The starting design is a 125-residue nanobody with no reliably predicted pose on its target, a DUF951 domain-containing protein from Bacillota. All structures and binding changes here are computed, and none has been checked by measurement.

Starting nanobody: QVQLVESGGGSVQAGGSLRLSCAASGQTSSIDAYGWFRQAPGKEREGVAALDADTGMKYYADSVKGRFTVSLDNAKNTVYLQMNSLKPEDTALYYCAATTTPGDYDIRPSLFDYWGQGTQVTVSA

Target: MVNYRVGNVVVLKKGHPCGTNAWIIRRTGTEIKLECAGCGREVWMDRPAFHKSLRKIQNKEGKFVSILHYIGEDE

Structure prediction before any mutation:
Amino acid sequence: MVNYRVGNVVVLKKGHPCGTNAWIIRRTGTEIKLECAGCGREVWMDRPAFHKSLRKIQNKEGKFVSILHYIGEDE
Amino acid sequence: QVQLVESGGGSVQAGGSLRLSCAASGQTSSIDAYGWFRQAPGKEREGVAALDADTGMKYYADSVKGRFTVSLDNAKNTVYLQMNSLKPEDTALYYCAATTTPGDYDIRPSLFDYWGQGTQVTVSA
């Protein structure tokens, strides 16, 4: 699984109804707390569901890259 | 057609825990979201938690965040509400709800088409 952290911005399998598919990771405990980058709506997902939904992550250059190719900021 | 049956209610002292279950039957493959609601005597029914059955996204009322967890066992068509650190103000009749309408879910009662009979939760000081 890709190494994600609080503050990372991710794209999930389905977009948010506000039209934005970018979520800010706010907590990585037993449930992952996500905030919609477009409208600020907060949602929670358990870790297995989040991992199944995760598609892209924003790198340090600001580009969204596939989780299959993401190395992370510090490996 | 969807039928919902709640169980697991009861009496508990403040600080205790209960787990509610809601068994869904009928056309359960059509269910897009589940919700838990509660109603205390003399008050309006209020949303407690909701879960998008496809994405796994969960929504919680501010009053229960960090204490309650909604979850789904798809194989059993059963949704759960784990209630920890219970308070007397959590005393209410708890309802399971479901919808077969795709959309933007949260904890609003108007989003849900099917309702269970309710299970009583009583939390004593």
């Amino acid at each position: 699984m890709v190494n994600y952290r609080v503050g990372n911005v991710v794209v999930l399998k389905k977009g948010h109804p506000c039209g934005t598919n970018a979520w800010i990771i706010r907590r990585t405990g037993t449930e992952i707390k996500l905030e919609c980058a477009g409208c600020g709506r907060e949602v929670w997902m358990d870790r297995p569901a989040f991992h199944k939904s995760l598609r892209k992550i924003q790198n340090k250059e600001g580009k969204f890259v596939s989780i299959l190719h993401y190395i992370g900021e510090d490996e | 057609q969807v039928q919902l049956v709640e169980s697991g209610g009861g009496s508990v002292q403040a600080g205790g825990s209960l787990r509610l279950s809601c068994a869904a039957s009928g056309q359960t493959s059509s269910i897009d979201a589940y919700g838990w609601f509660r109603q205390a005597p003399g008050k309006e029914r209020e949303g407690v938690a909701a879960l998008d059955a496809d994405t796994g996204m969960k929504y919680y009322a501010d009053s229960v965040k960090g204490r309650f967890t909604v979850s789904l066992d798809n194989a059993k068509n059963t949704v759960y509400l784990q209630m920890n650190s219970l308070k007397p103000e959590d005393t209410a009749l708890y309802y399971c709800a479901a919808t077969t309408t795709p959309g933007d879910y949260d904890i609003r009662p108007s989003l849900f088409d099917y309702w269970g009979q309710g299970t009583q939760v009583t939390v004593s000081a």

Numbering runs sequentially along each chain rather than by an antibody scheme. Each mutant is compared with the baseline, the best design so far.

## Mutant 1: D54Y

With D54Y in CDR2, predicted affinity falls. Neither the aspartate nor the tyrosine version settles convincingly on the target, so contacts cannot explain the drop.

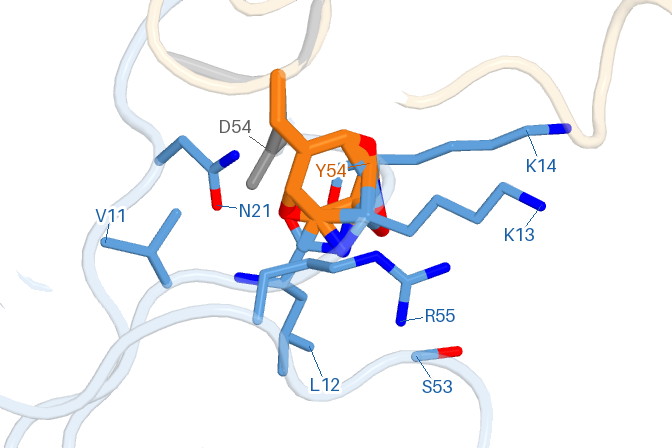
D54Y, with the old binder laid onto the new pose, shows the old side chain in gray, the new in orange, and target residues including Lys13 and Lys14 in blue. Only one of the repeated predictions is pictured each time, with dashes for its possible hydrogen bonds; the text counts only contacts that most of the models share.

## Mutant 2: Y59F

Y59F, also in CDR2, ranks about level with the baseline and is not kept. The phenylalanine, a tyrosine without its hydroxyl, rests against target Val43, a suitably nonpolar partner.

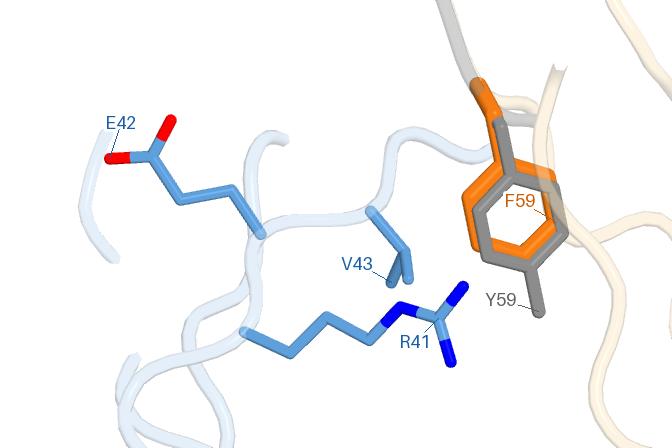
Y59F beside target Arg41, Glu42 and Val43.

## Mutant 3: D54G/T55S/Y59I

D54G/T55S/Y59I is inferior by the score. Three CDR2 side chains shrink, removing a charge and a ring, but no dependable pose shows which loss matters.

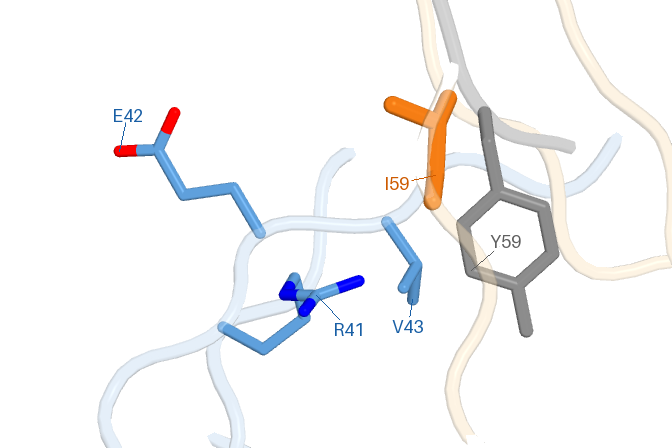
Y59I with target Arg41, Glu42 and Val43.

## Mutant 4: T55D/G56S/Y59F

Predicted binding is weaker for T55D/G56S/Y59F. Since Y59F alone is neutral, the added acid or the lost glycine flexibility may be responsible, though the pose remains uncertain.

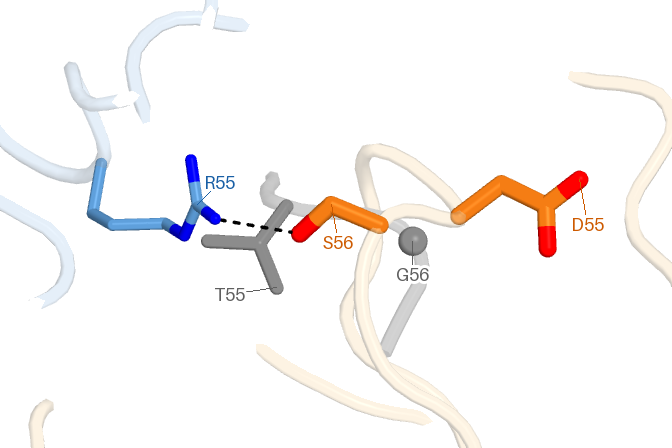
T55D/G56S near target Arg55, with the old binder laid onto the new pose.

## Mutant 5: D54E

Predicted affinity rises with D54E, which becomes the baseline. The nanobody now takes a defined position, with its Glu54 forming a salt bridge to target Lys14. Glutamate keeps the negative charge and adds one methylene, which may help it reach the lysine in this version of the loop.

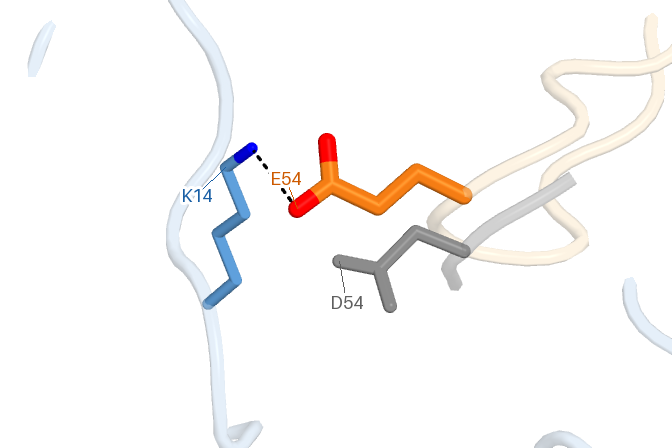
D54E beside target Lys14.

## Mutant 6: Y59R

Y59R ranks worse. In the baseline, binder Tyr59 lies against target Arg41 and Val43, whereas the mutant cannot be placed reliably. A positive charge would plausibly repel Arg41 and suit Val43 poorly.

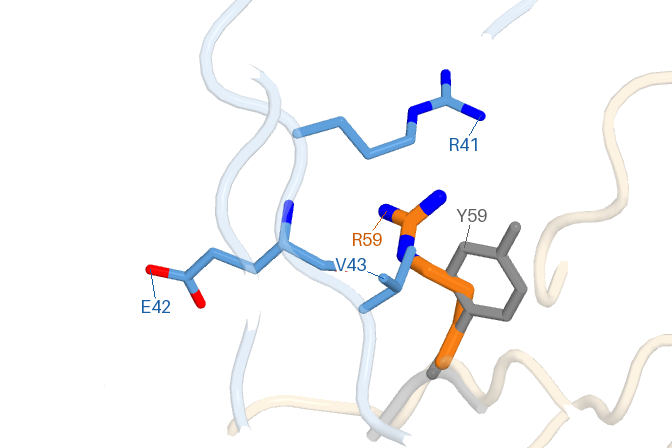
Y59R near target Arg41, Glu42 and Val43.

## Mutant 7: Y59H

Y59H makes predicted binding far weaker. The pose that sets binder Tyr59 on target Arg41 and Val43 becomes uncertain. Histidine is aromatic, but its ring may be too small and polar for this patch.

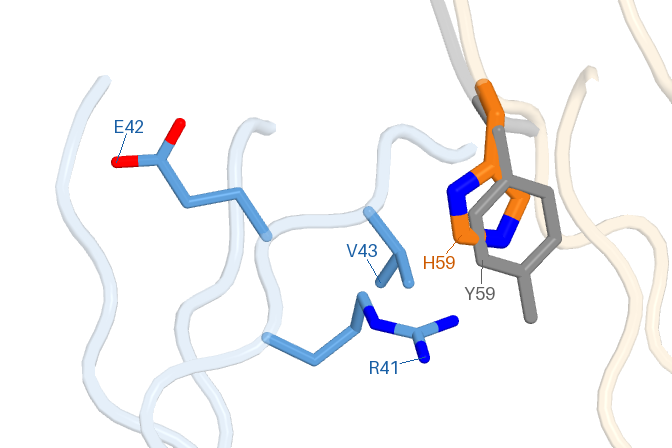
Y59H alongside target Arg41, Glu42 and Val43.

## Mutant 8: E54F

By the score, E54F is far inferior. Phenylalanine cannot form the salt bridge to target Lys14, and no clear pose remains. Together with D54Y, this suggests that the position needs negative charge more than bulk.

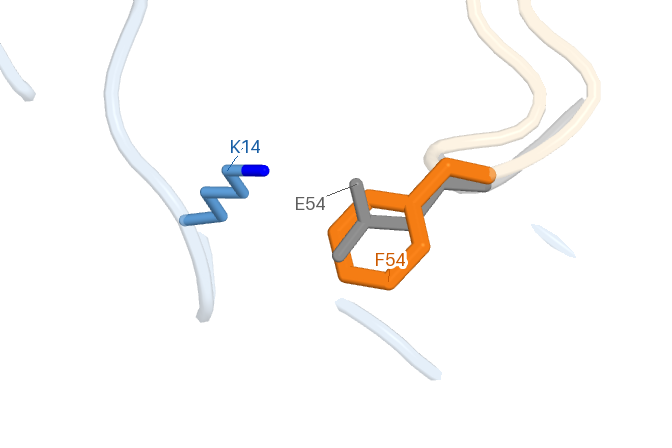
E54F near target Lys14, with the mutant laid onto the earlier design's pose.

## Mutant 9: Y59L

Predicted affinity falls with Y59L. Leucine is hydrophobic, yet the well-defined fit against target Arg41 and Val43 is lost. A flat ring probably covers this surface better than a branched chain.

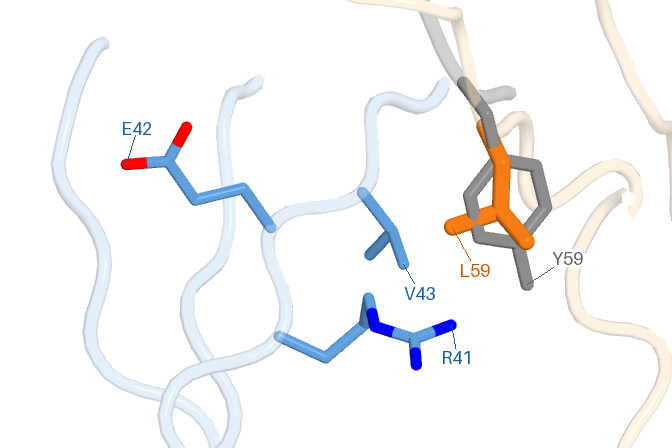
Y59L with target Arg41, Glu42 and Val43.

## Mutant 10: T55M

T55M ranks better and is carried forward. Binder Thr55 touches only target Lys14, while methionine stretches across Leu12, Lys13 and Lys14. Lysines have long hydrocarbon stems that suit a flexible nonpolar neighbor. The wider packing apparently outweighs a lost backbone hydrogen bond between binder Tyr105 and target Arg41.

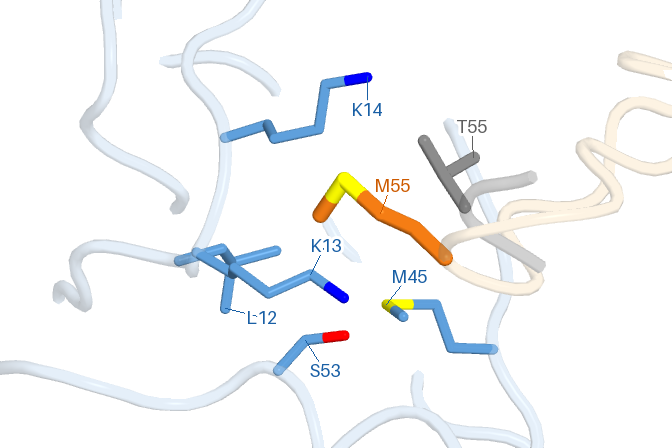
T55M among target residues including Leu12, Lys13 and Lys14.

## Mutant 11: E54D

The reversion E54D leaves predicted affinity essentially unchanged, so the binder keeps Glu54. Aspartate pairs with both Lys13 and Lys14 of the target, where glutamate pairs only with Lys14. With binder Met55 next door, either acid serves, so glutamate's earlier advantage seems to depend on context.

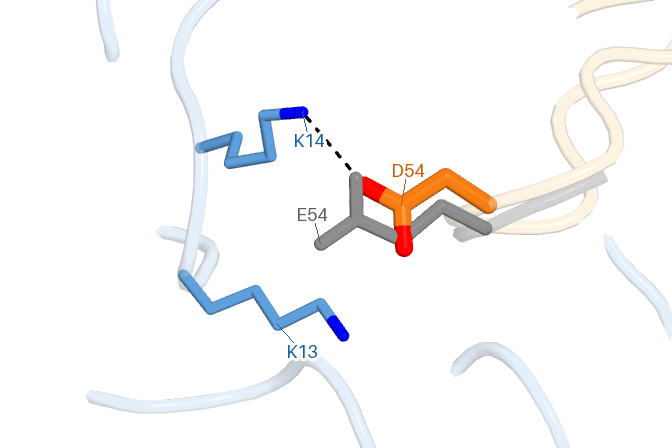
E54D beside target Lys13 and Lys14.

## Mutant 12: D104L/L111Q

The CDR3 pair D104L/L111Q is superior by the score and becomes the baseline. Binder Asp104 contacts target Pro17 and forms a salt bridge with Arg41, while its leucine replacement only grazes Pro17. Binder position 111 makes no lasting contact either way. Elsewhere, binder Met55 gains packing against target Met45. These contacts do not readily explain the gain, and neither mutation can be credited alone.

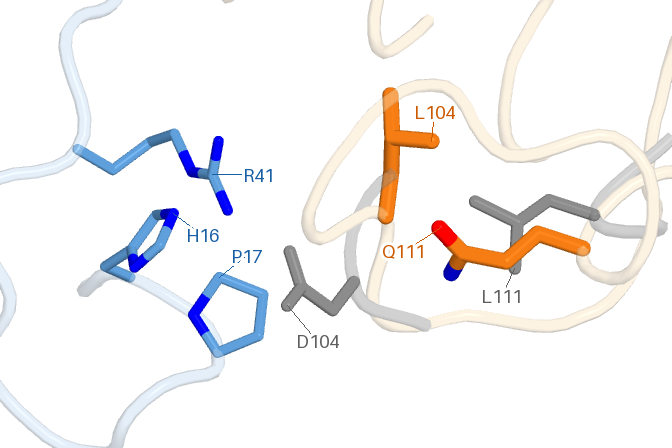
D104L/L111Q with target His16, Pro17 and Arg41.

## Mutant 13: M55T/Y59F/R108D

Predicted binding is stronger with M55T/Y59F/R108D, and all three are kept. Back as threonine, binder position 55 gives up target Leu12 and Met45 but retains Lys14. Binder Phe59 stays on target Val43, losing the tyrosine's hydrogen bond to His16 and its packing on Arg41. Binder position 108 has no steady partner before or after.

Nearby, binder Asp52 gains packing and a salt bridge with target Lys14, and binder Glu54 adds a bridge to target Lys13, while binder Tyr60 loses a hydrogen bond to target Glu31. Better charge pairing may underlie the gain, but no single mutation is isolated as its cause.

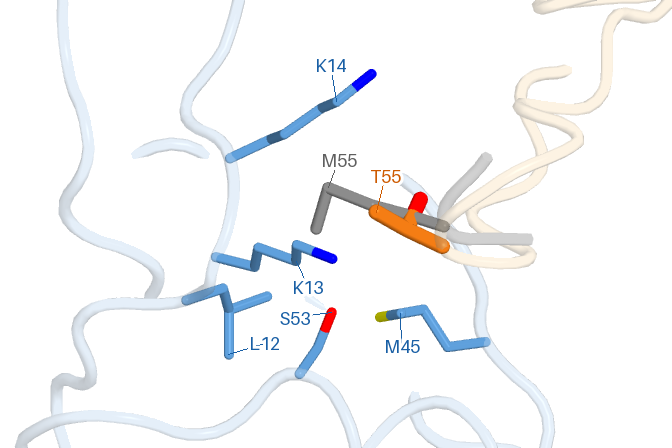
M55T among target residues including Leu12, Lys14 and Met45.

## Mutant 14: G103A/Y105P/I107F

G103A/Y105P/I107F ranks far worse. In CDR3, Ala103 lacks the glycine's backbone hydrogen bond to target Lys14, and Phe107 loses the isoleucine's faint contact with target Arg41. Binder Pro105 trades light touches on target Lys14 and Pro17 for a backbone hydrogen bond to Arg41.

The effects spread. Binder Tyr60 and Asp106 lose hydrogen bonds to target Arg41 and His16, respectively, and binder Leu104 leaves target Gly15. A new salt bridge from binder Asp32 to target Lys14 and packing of binder Phe59 on target Arg41 do not compensate. Removing glycine and adding proline both restrict a backbone, so the loop may be reshaped.

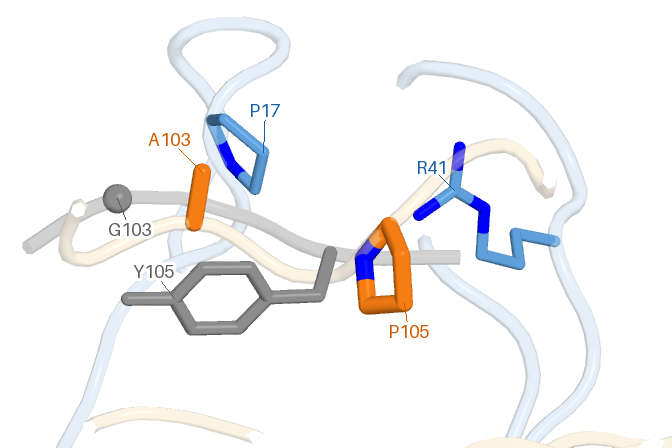
G103A/Y105P near target Pro17 and Arg41, with the old binder laid onto the new pose.

## Mutant 15: D106Y

Predicted affinity falls sharply with D106Y. Binder Asp106 both hydrogen bonds to target His16 and forms a salt bridge with target Arg41. A bulky, neutral tyrosine presumably cannot fill this double role, and the pose becomes unreliable.

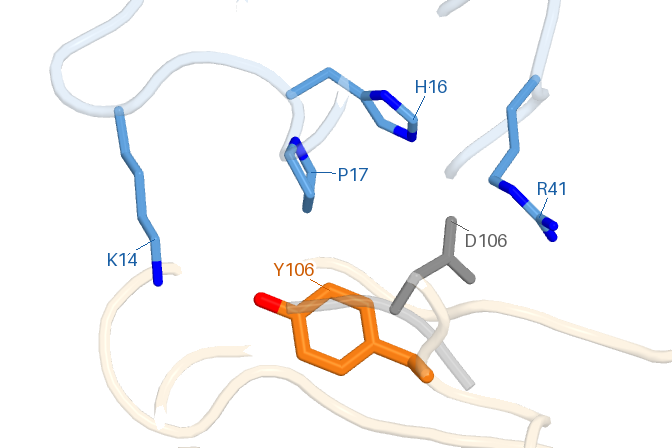
D106Y among target Lys14, His16, Pro17 and Arg41.

## Mutant 16: K58Y

K58Y proves far inferior by the score. Lys58 of CDR2 forms salt bridges with target Glu31 and Asp46, lies against target Trp44, and hydrogen bonds to that tryptophan backbone to backbone. Tyrosine offers the two acids no positive charge, which likely explains why no convincing pose survives.

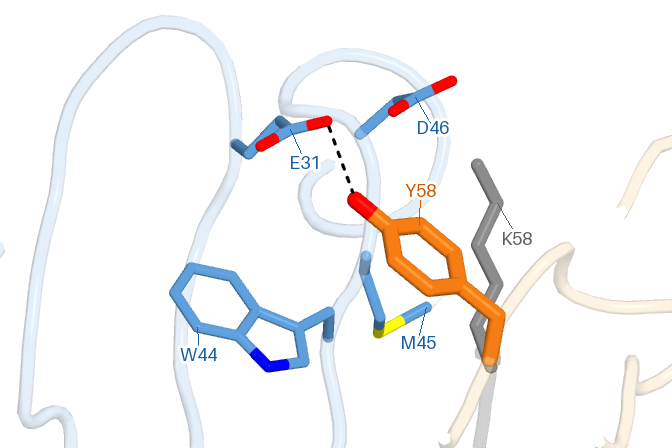
K58Y with target Glu31, Trp44, Met45 and Asp46.

## Mutant 17: T55R

With T55R, predicted binding is much weaker. Binder Thr55 rests on target Lys14, but the arginine mutant has no settled placement. A large positive side chain probably repels the target lysines that the neighboring binder acids engage.

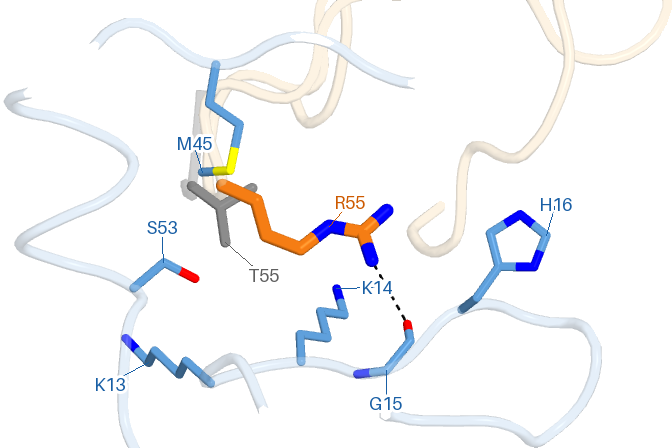
T55R near target residues including Lys13, Lys14 and His16.

## The resulting design

The best design is mutant 13, which carries D54E/Y59F/D104L/R108D/L111Q relative to the start. It ranks far better than the starting nanobody and has a confidently predicted interface.

Final sequence: QVQLVESGGGSVQAGGSLRLSCAASGQTSSIDAYGWFRQAPGKEREGVAALDAETGMKFYADSVKGRFTVSLDNAKNTVYLQMNSLKPEDTALYYCAATTTPGLYDIDPSQFDYWGQGTQVTVSA

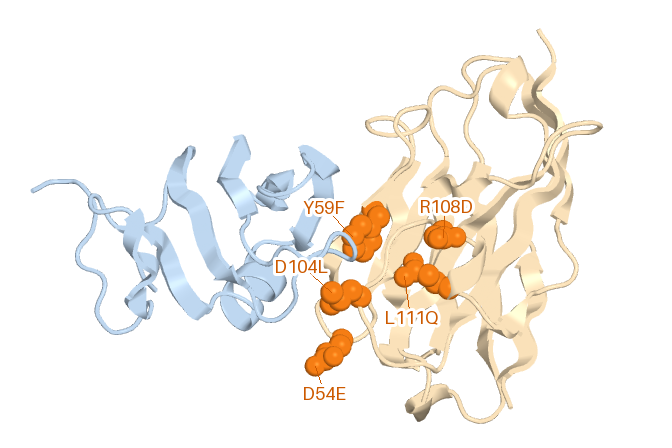
The final complex, with the target pale blue, the binder pale orange and side chains that differ from the start as orange spheres.

The predictions favor a CDR2 that matches two oppositely charged patches. Acids at binder positions 52 and 54 meet the target's Lys13 and Lys14 patch, while binder Lys58 meets target Glu31 and Asp46 and pairs with the Trp44 backbone. Binder position 55 suits an uncharged threonine or methionine. For nonpolar packing, binder Met57 covers target Trp23, Val43 and Met45, and binder position 59 prefers phenylalanine or tyrosine against Val43.

The framework and CDR3 complete the modelled interface. Framework Tyr60 and Lys65 both lean on target Trp44, the former adding a backbone hydrogen bond to target Arg41 and the latter a salt bridge to target Glu42. In CDR3, Gly103 hydrogen bonds to target Lys14, Leu104 lies along target Lys14 to Pro17, and Asp106 holds target His16 and Arg41. Binder positions 52, 57, 60 and 65 are never mutated, so their roles rest on modelled contacts alone.

In the binder, the predictions disfavor aromatic rings at 54, arginine at 55, and arginine, histidine or leucine at 59. They also argue against the combined G103A/Y105P/I107F change, and against trading the charge of Lys58 or Asp106 for a tyrosine.